# Nanobody mutations against Leptonema illini Prp

The target was the ribosomal processing cysteine protease Prp from Leptonema illini.

Target sequence: MIEISLRSDSEGRLTELQATGHAGLAVKGNDILCAAVSALLENLAAGLSEVVKAAEVRRDGDELRILIRPEAATELLCGTTLLTLKRLQSQHPDRIRITIQPELS

Starting nanobody, numbered sequentially along the chain: DVQLVESGGGVVQPGGSLRLSCVASGYISVNYVLGWYRQAPGKEREKVAHINSFGGTGYADSAKGRFTISRDESKNTVYLQMNSLRPEDTAAYYCRALDLVLERTYWGQGTLVTVSS

Modelled complex:
């Protein structure tokens, strides 16, 4: 199960993405879905942290965490990535779960 | 451009319920935050609730526990379910769409809610 957890600020902008379970590549290369999700997440992380320079990327084992300082450019990159992830989730609802975390008060 | 049309306002007694609807015409992308605002006579317009394209919601303190924002993406519609209404909830209610990429705001024309005995 690939798990993606999202958190937003009081304006509705994305401030955190956390992902687990996307690095489970099959030994015989049969896990195309994990490879696709990993590529999307790595592209987003690089775009946010190295191109827009508005995020911190943290890795701990199978966990990827992206802490985002939201601006129009981060919303653009997140929007394109999450649109694609939602489409993959609709095709594989038993493999991908996307959840929304409550706002921090 | 995005056009927003609200409906569902009316007159109700205290303790009653109303469901407001807002239909968006035009393209609503994953970069939009939809919301409800209200303005009572002589007061400033204030946020009631928002919902982003991923389902994340936020509420003003005055709305928490009584109001629920939701959306139906297939109908391009956002709803505000208002329960346990009080006279203080009397206001014009406005639907708002915010384009987070272009940083543009769109407003509906409003729907009037009156809570009185």
């Amino acid at each position: 199960m690939i798990e993606i957890s999202l958190r937003s600020d009081s304006e509705g902008r994305l401030t955190e993405l956390q992902a687990t379970g996307h690095a489970g590549l099959a030994v015989k290369g049969n896990d195309i879905l994990c490879a696709a999700v990993s590529a999307l997440l790595e592209n987003l992380a690089a775009g946010l942290s190295e191109v827009v320079k508005a995020a911190e990327v943290r890795r701990d084992g199978d966990e990827l965490r992206i802490l985002i300082r939201p601006e129009a450019a981060t919303e653009l990159l997140c929007g394109t990535t999450l649109l694609t992830l939602k489409r993959l989730q609709s095709q594989h609802p038993d493999r991908i779960r996307i959840t929304i975390q409550p706002e921090l008060s | 451009d995005v056009q927003l049309v609200e409906s569902g306002g009316g007159v109700v007694q205290p303790g009653g319920s109303l469901r407001l609807s807002c239909v968006a015409s035009g393209y609503i992308s994953v970069n939009y935050v939809l919301g409800w605002y209200r303005q009572a006579p002589g007061k400033e317009r204030e946020k009631v609730a928002h919902i982003n394209s991923f389902g994340g919601t936020g509420y003003a303190d005055s709305a928490k526990g009584r109001f629920t924002i939701s959306r139906d993406e297939s109908k391009n519609t956002v709803y505000l379910q208002m329960n346990s209404l009080r006279p203080e909830d009397t206001a014009a209610y406005y639907c708002r769409a915010l384009d987070l990429v272009l940083e543009r705001t769109y407003w509906g024309q409003g729907t009037l809610v009156t809570v009185s005995s």

Every structure and outcome here was computed, and none was measured.

## Round 1: Val33Asn + His50Tyr + Phe54Met + Gly55Met

Val33 in CDR1 rested on the target's Gly12. In CDR2, His50 lay against target Ser10 and Gly12, Phe54 against Leu6, Leu82 and Lys86, and Gly55 grazed Ile100.

The predicted interaction suffered badly, so the starting design remained the parent. No reliable complex emerged, leaving no way to single out one mutation.

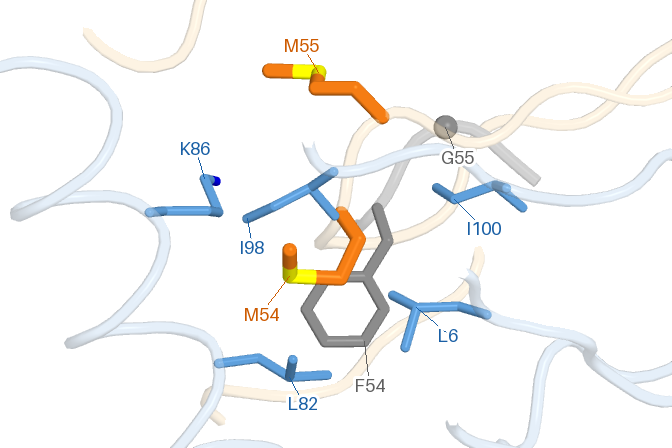
Phe54Met + Gly55Met near target Leu6, Leu82, Lys86 and Ile100, with old side chains gray, new ones orange and target residues blue. Here and below, any dashes link polar atoms that lie close in one sampled model; the text counts only contacts that most of the models share.

## Round 2: Leu98Arg

Leu98 in CDR3 had no lasting contact with the target.

The variant was predicted to associate more readily and became the parent. Arg98 made no steady contact either, although the nanobody's Asn52 now packed against target Gly12. The benefit may have been indirect, perhaps through loop shape or charge.

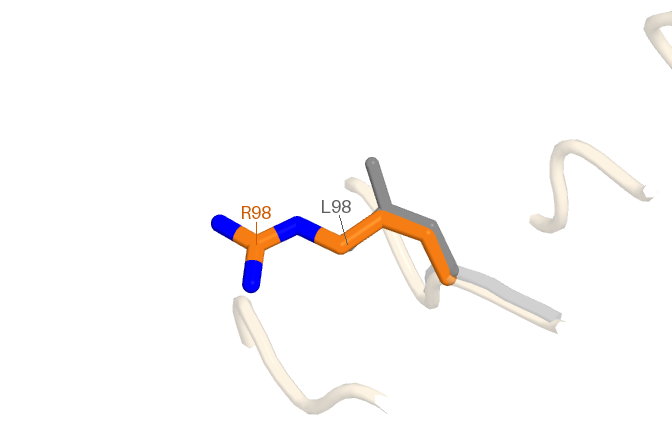
Leu98Arg, with no target residue close enough to draw.

## Round 3: Val33Asn + His50Glu

Both original residues leaned on the target's loop at Gly12, with His50 also touching Ser10.

These mutations severely undermined the modelled interaction and were dropped. The nanobody could not be placed with confidence. Glutamate may have been repelled by the loop's Asp9 and Glu11, but Val33Asn, shared with round 1, was also suspect.

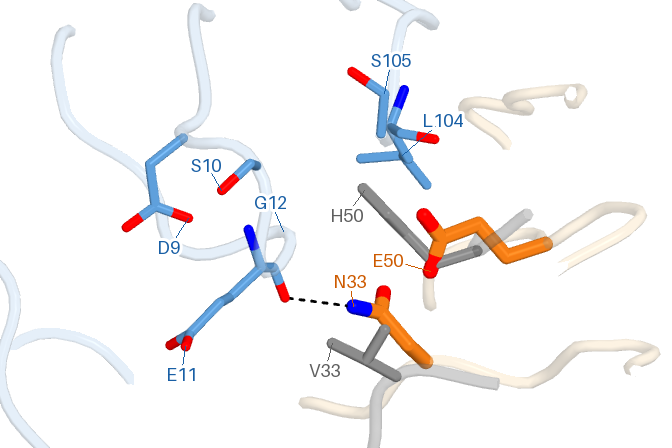
Val33Asn + His50Glu beside target Asp9, Ser10, Glu11 and Gly12.

## Round 4: Phe54Tyr

In the parent, Phe54 sat against the target's Leu6 and Leu82, between a strand and a helix.

With tyrosine, predicted binding held steady, and the parent stayed. Tyr54 touched the same leucines, while the nanobody's His50 lost target Ser10. Keeping the aromatic ring probably preserved the hydrophobic fit.

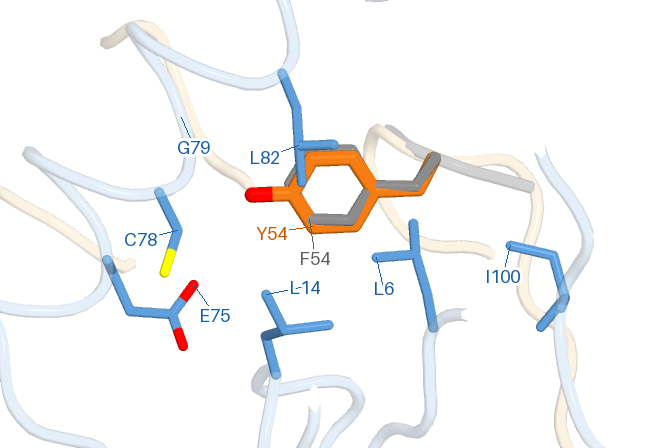
Phe54Tyr among target Leu6, Leu14, Leu82 and Ile100.

## Round 5: Leu100Pro

Leu100 in CDR3 lay across the target's Arg13 and Glu75.

The computed interaction was essentially unaffected, and leucine was retained. Proline kept Glu75 but lost Arg13, suggesting that a large hydrophobic side chain was dispensable here.

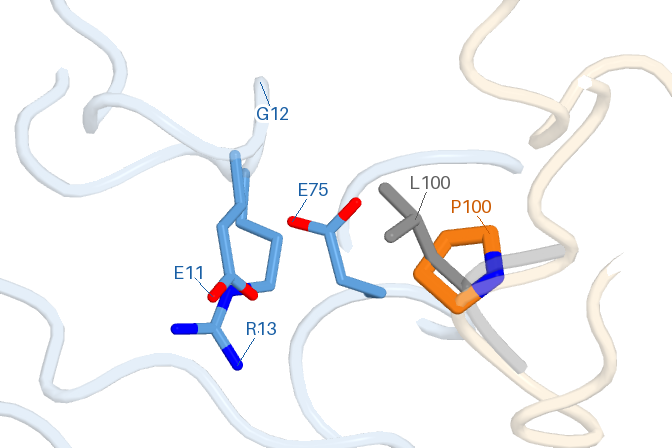
Leu100Pro near target Arg13 and Glu75.

## Round 6: Ile28Leu + Asn31Asp + Glu103Asp + Thr105Asp

Asn31 in CDR1 brushed the target's Glu75, Leu76 and Gly79, and Glu103 in CDR3 brushed its Ala72. Ile28 and Thr105 had no steady partners.

This variant was expected to associate far less readily and was discarded. Asp31 pressed against target Glu75, which the nanobody's Val101 stopped touching. The other new residues made no lasting contacts. Repulsion between the neighboring acids plausibly contributed, despite a new salt bridge from nanobody Arg98 to target Glu11.

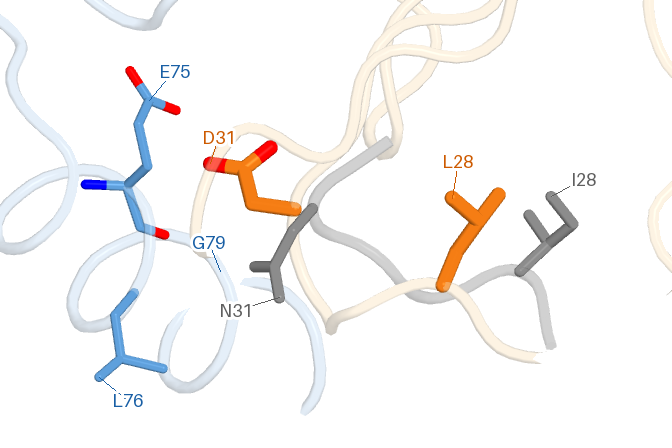
Ile28Leu + Asn31Asp with target Glu75, Leu76 and Gly79.

## Round 7: Val30Thr

Val30 in CDR1 met the target helix at Gly79 and Leu83.

The mutation left the predicted interaction undisturbed and was not adopted. Threonine held on to Leu83 alone. Its branched, valine-like shape probably made it an adequate substitute.

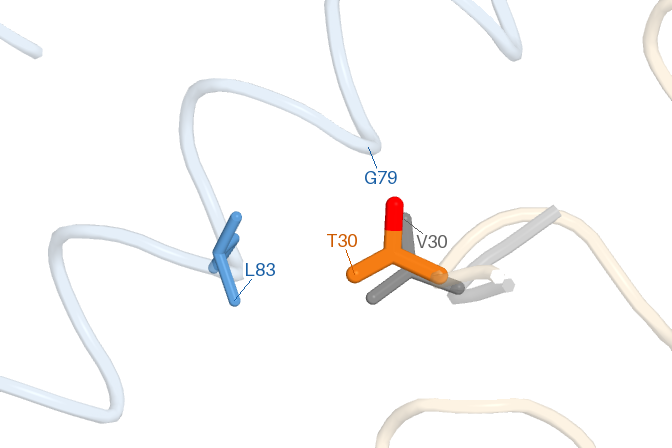
Val30Thr beside target Gly79 and Leu83.

## Round 8: Val30Ile + Ser53Gly + Arg98Leu + Thr105Ser

Val30 touched target Gly79 and Leu83, and the backbone of Ser53 in CDR2 hydrogen-bonded to target Lys86. Arg98 and Thr105 lacked stable contacts.

Modelled binding dropped, so the parent stood. Ile30 added target Leu82, Gly53 kept the backbone bond, and positions 98 and 105 remained unengaged. These contacts did not explain the loss, but undoing round 2's mutation was a reasonable suspect.

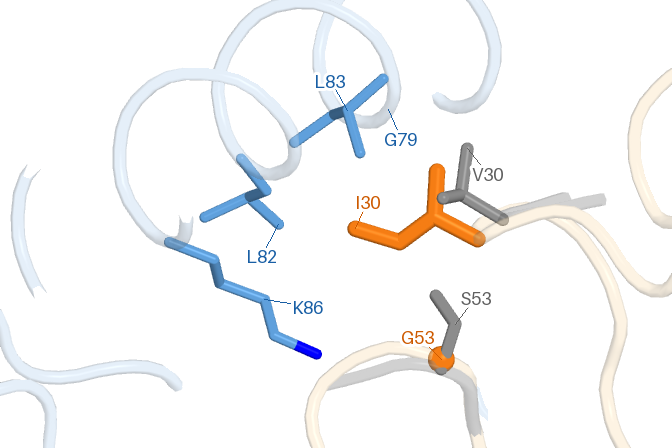
Val30Ile + Ser53Gly near target Gly79, Leu82, Leu83 and Lys86.

## Round 9: Val33Ser + Ser53Asn

Val33 covered target Gly12, while Ser53 offered its backbone to target Lys86.

The predicted interaction suffered, and neither mutation was kept. Asn53 preserved the hydrogen bond, but Ser33 left Gly12 and only skimmed target Glu11. Glycine exposes the backbone to close packing, which a small polar serine probably supplied less well than valine.

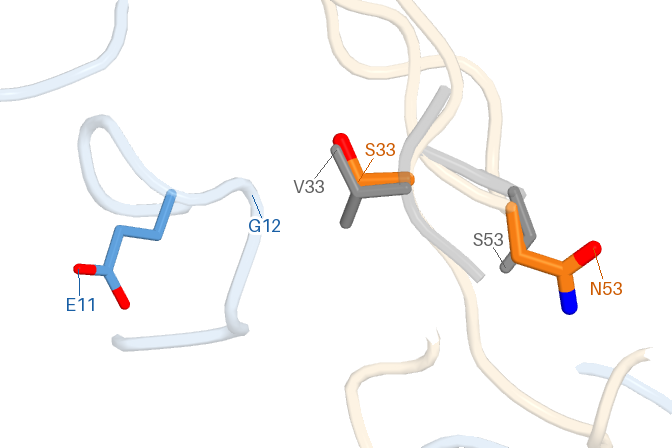
Val33Ser + Ser53Asn with target Glu11 and Gly12.

## Round 10: Gly56Gln + Leu100Met + Val101Tyr + Glu103Leu

Gly56 in CDR2 grazed target Ile100. In CDR3, Leu100 contacted target Arg13 and Glu75, Val101 contacted Glu75 and Leu76, and Glu103 just reached Ala72.

The variant was predicted to associate about as readily as the parent, which was retained. However, it docked differently. Met100 moved to target Ser8, Gly12 and Ile100, Tyr101 to Lys86, and Leu103 to Leu14, Cys78 and Leu82. Gln56 reached the target's Pro102 and Glu103. The more hydrophobic CDR3 apparently took over part of the patch CDR2 had occupied, so this said little about these mutations in the original orientation.

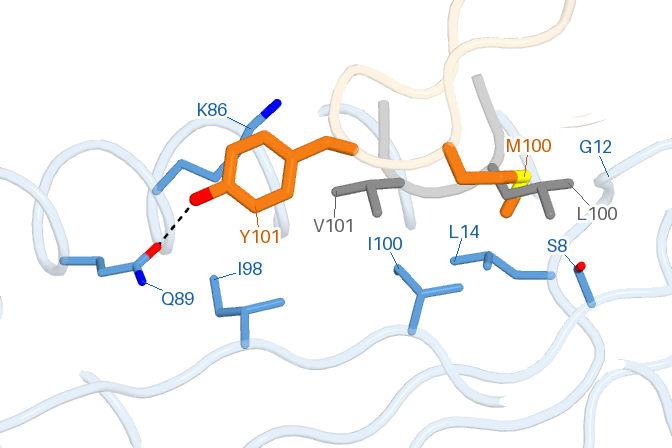
Leu100Met + Val101Tyr near target Ser8, Gly12, Lys86 and Ile100, with the old nanobody laid onto the new pose.

## Round 11: Val101Ala

Val101 packed against the target helix at Glu75 and Leu76.

Shortening it undermined the computed interaction, so valine stayed. Alanine reached only Leu76, and the nanobody's Asn52 lost its packing on target Gly12. Valine's extra methyl groups likely helped seat CDR3 on the helix.

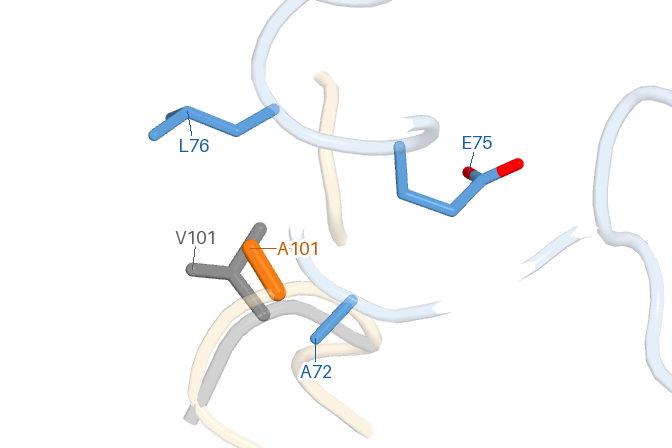
Val101Ala facing target Ala72, Glu75 and Leu76.

## Round 12: Asn31Ile + His50Tyr + Ser53Ala + Phe54Tyr

Asn31 skimmed the target helix around Glu75, and His50 touched target Ser10 and Gly12. Ser53 bonded to target Lys86, and Phe54 contacted Leu6 and Leu82.

Predicted binding fell sharply, and the set was rejected. Ile31 only grazed Glu75, while Ala53 kept its bond. Tyr50 added a hydrogen bond to the backbone of target Asp9, and Tyr54 added target Leu14. The contacts offered no clear explanation, though His50Tyr had also appeared in round 1.

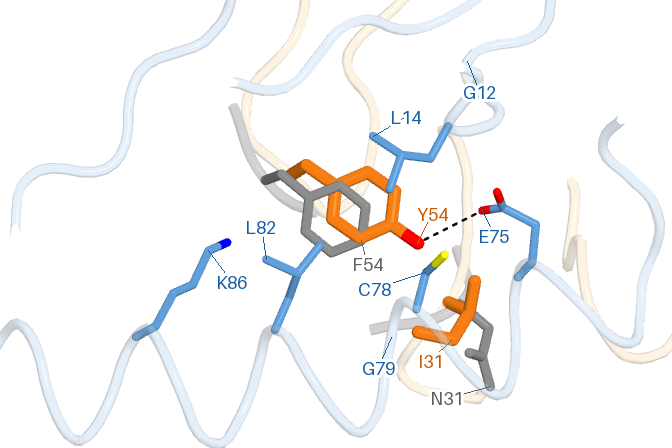
Asn31Ile + Phe54Tyr with target Leu14, Glu75, Gly79 and Leu82.

## Round 13: Val33Leu + Asn52Gly + Gly56Ala + Leu100Lys

Val33 and Asn52 both packed on target Gly12, with Asn52 also hydrogen-bonding to its backbone and to Ser8. Gly56 lightly touched target Ile100, and Leu100 spanned Arg13 and Glu75.

The modelled interaction suffered heavily, leaving the parent in place. No trustworthy arrangement was found. Removing Asn52's side chain while enlarging Val33 may have spoiled the grip on the loop, though neither was tested alone.

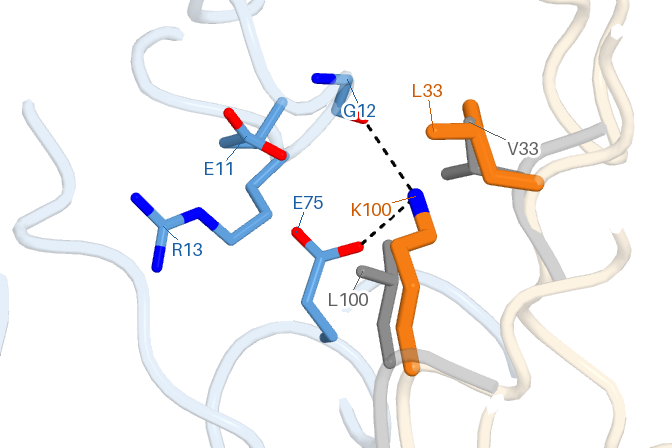
Val33Leu + Leu100Lys near target Glu11, Gly12, Arg13 and Glu75.

## Round 14: Ser53Gly + Phe54Tyr

Ser53 held target Lys86 through its backbone, and neighboring Phe54 rested on target Leu6 and Leu82.

The variant was predicted to associate more readily and became the parent. Gly53 kept the bond, and Tyr54 extended to target Leu14. Since tyrosine alone had been neutral, glycine's flexibility may have helped the ring settle. The Leu14 contact was no guarantee by itself, as round 12 had it too.

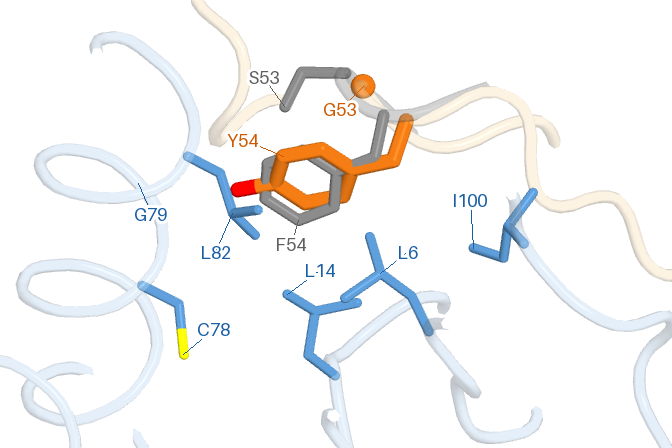
Ser53Gly + Phe54Tyr with target Leu6, Leu14, Leu82 and Ile100.

## Round 15: Val30Ile + Gly56Ala + Leu100Thr + Thr105Asp

In this parent, Val30 touched target Gly79, Gly56 grazed Ile100, and Leu100 lay on Arg13 and Glu75. Thr105 had no regular partner.

Together, the mutations reinforced the predicted interaction and were carried forward. Ile30 reached target Gly79, Leu82 and Lys86, and Thr100 kept leucine's contacts while hydrogen-bonding to Glu75. Ala56 brushed target Ser8 and Ile100, and Asp105 stayed unengaged. Tyr54 gained target Ile100, although Gly53 lost its bond to Lys86. Fuller packing and the new hydrogen bond could both have helped, but no mutation was isolated.

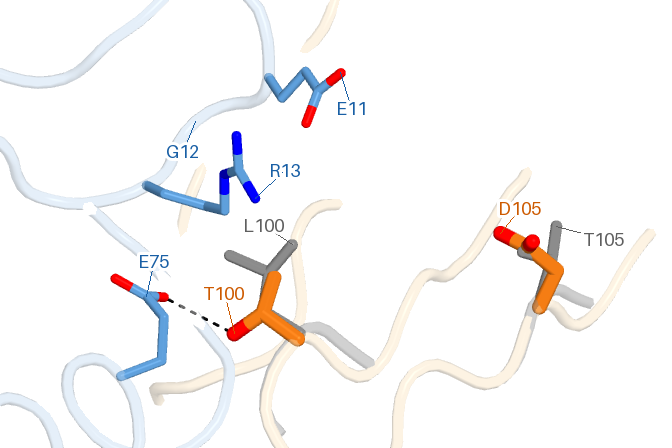
Leu100Thr + Thr105Asp with target Glu11, Gly12, Arg13 and Glu75.

## Round 16: Tyr54Lys

Tyr54 nestled among the target's Leu6, Leu14, Leu82 and Ile100.

With lysine, predicted binding dropped steeply, so tyrosine was kept. The model found no dependable way to dock the variant. A flexible, charged side chain probably could not replace a ring in this greasy pocket, especially near target Lys86.

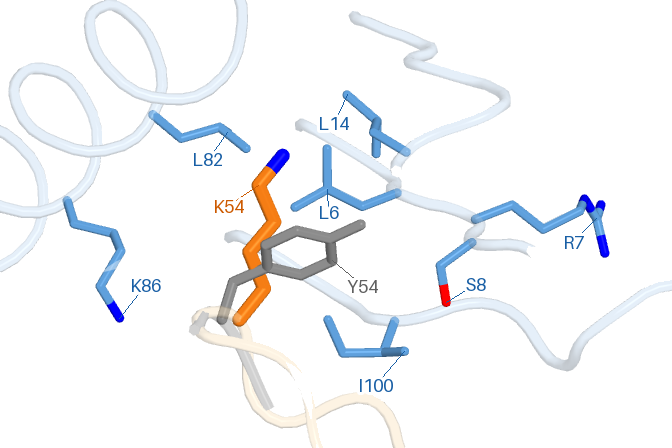
Tyr54Lys near target Leu6, Leu14, Leu82, Lys86 and Ile100, with the variant laid onto the earlier design's pose.

## The resulting design

The best design came from round 15 and carried Val30Ile + Ser53Gly + Phe54Tyr + Gly56Ala + Leu98Arg + Leu100Thr + Thr105Asp. It was predicted to bind far better than the start, with a confidently modelled interface.

Final sequence: DVQLVESGGGVVQPGGSLRLSCVASGYISINYVLGWYRQAPGKEREKVAHINGYGATGYADSAKGRFTISRDESKNTVYLQMNSLRPEDTAAYYCRARDTVLERDYWGQGTLVTVSS

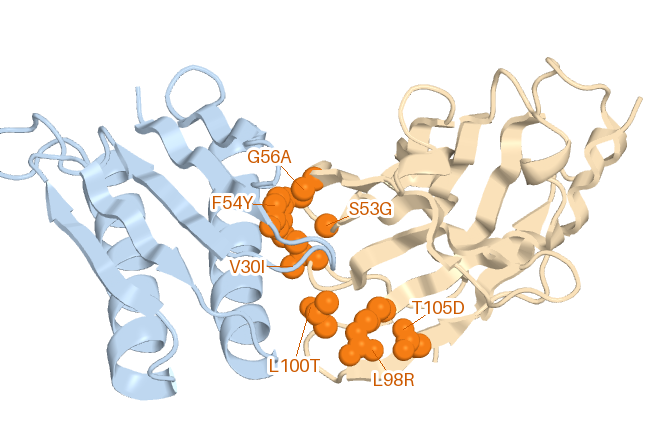
The final complex, with the target pale blue, the nanobody pale orange and side chains differing from the start shown as orange spheres.

## What this target wants

The predictions favored an aromatic residue at nanobody position 54, preferably tyrosine following Gly53, against target Leu6, Leu14, Leu82 and Ile100. Along the target helix, they favored branched side chains at nanobody positions 30 and 101. Position 100 was more tolerant, with threonine offering a hydrogen bond to target Glu75. Arg98 helped without a steady contact.

At the target's Ser10 to Gly12 loop, they favored keeping the nanobody's Val33, His50 and Asn52, alongside framework Lys47, which bonded to the Ser10 backbone. Every variant altering 33, 50 or 52 fared worse, though always with other mutations present.

The clearest things to avoid were lysine at nanobody position 54 and trimming Val101 to alanine. An acid at position 31, beside target Glu75, also looked unfavorable.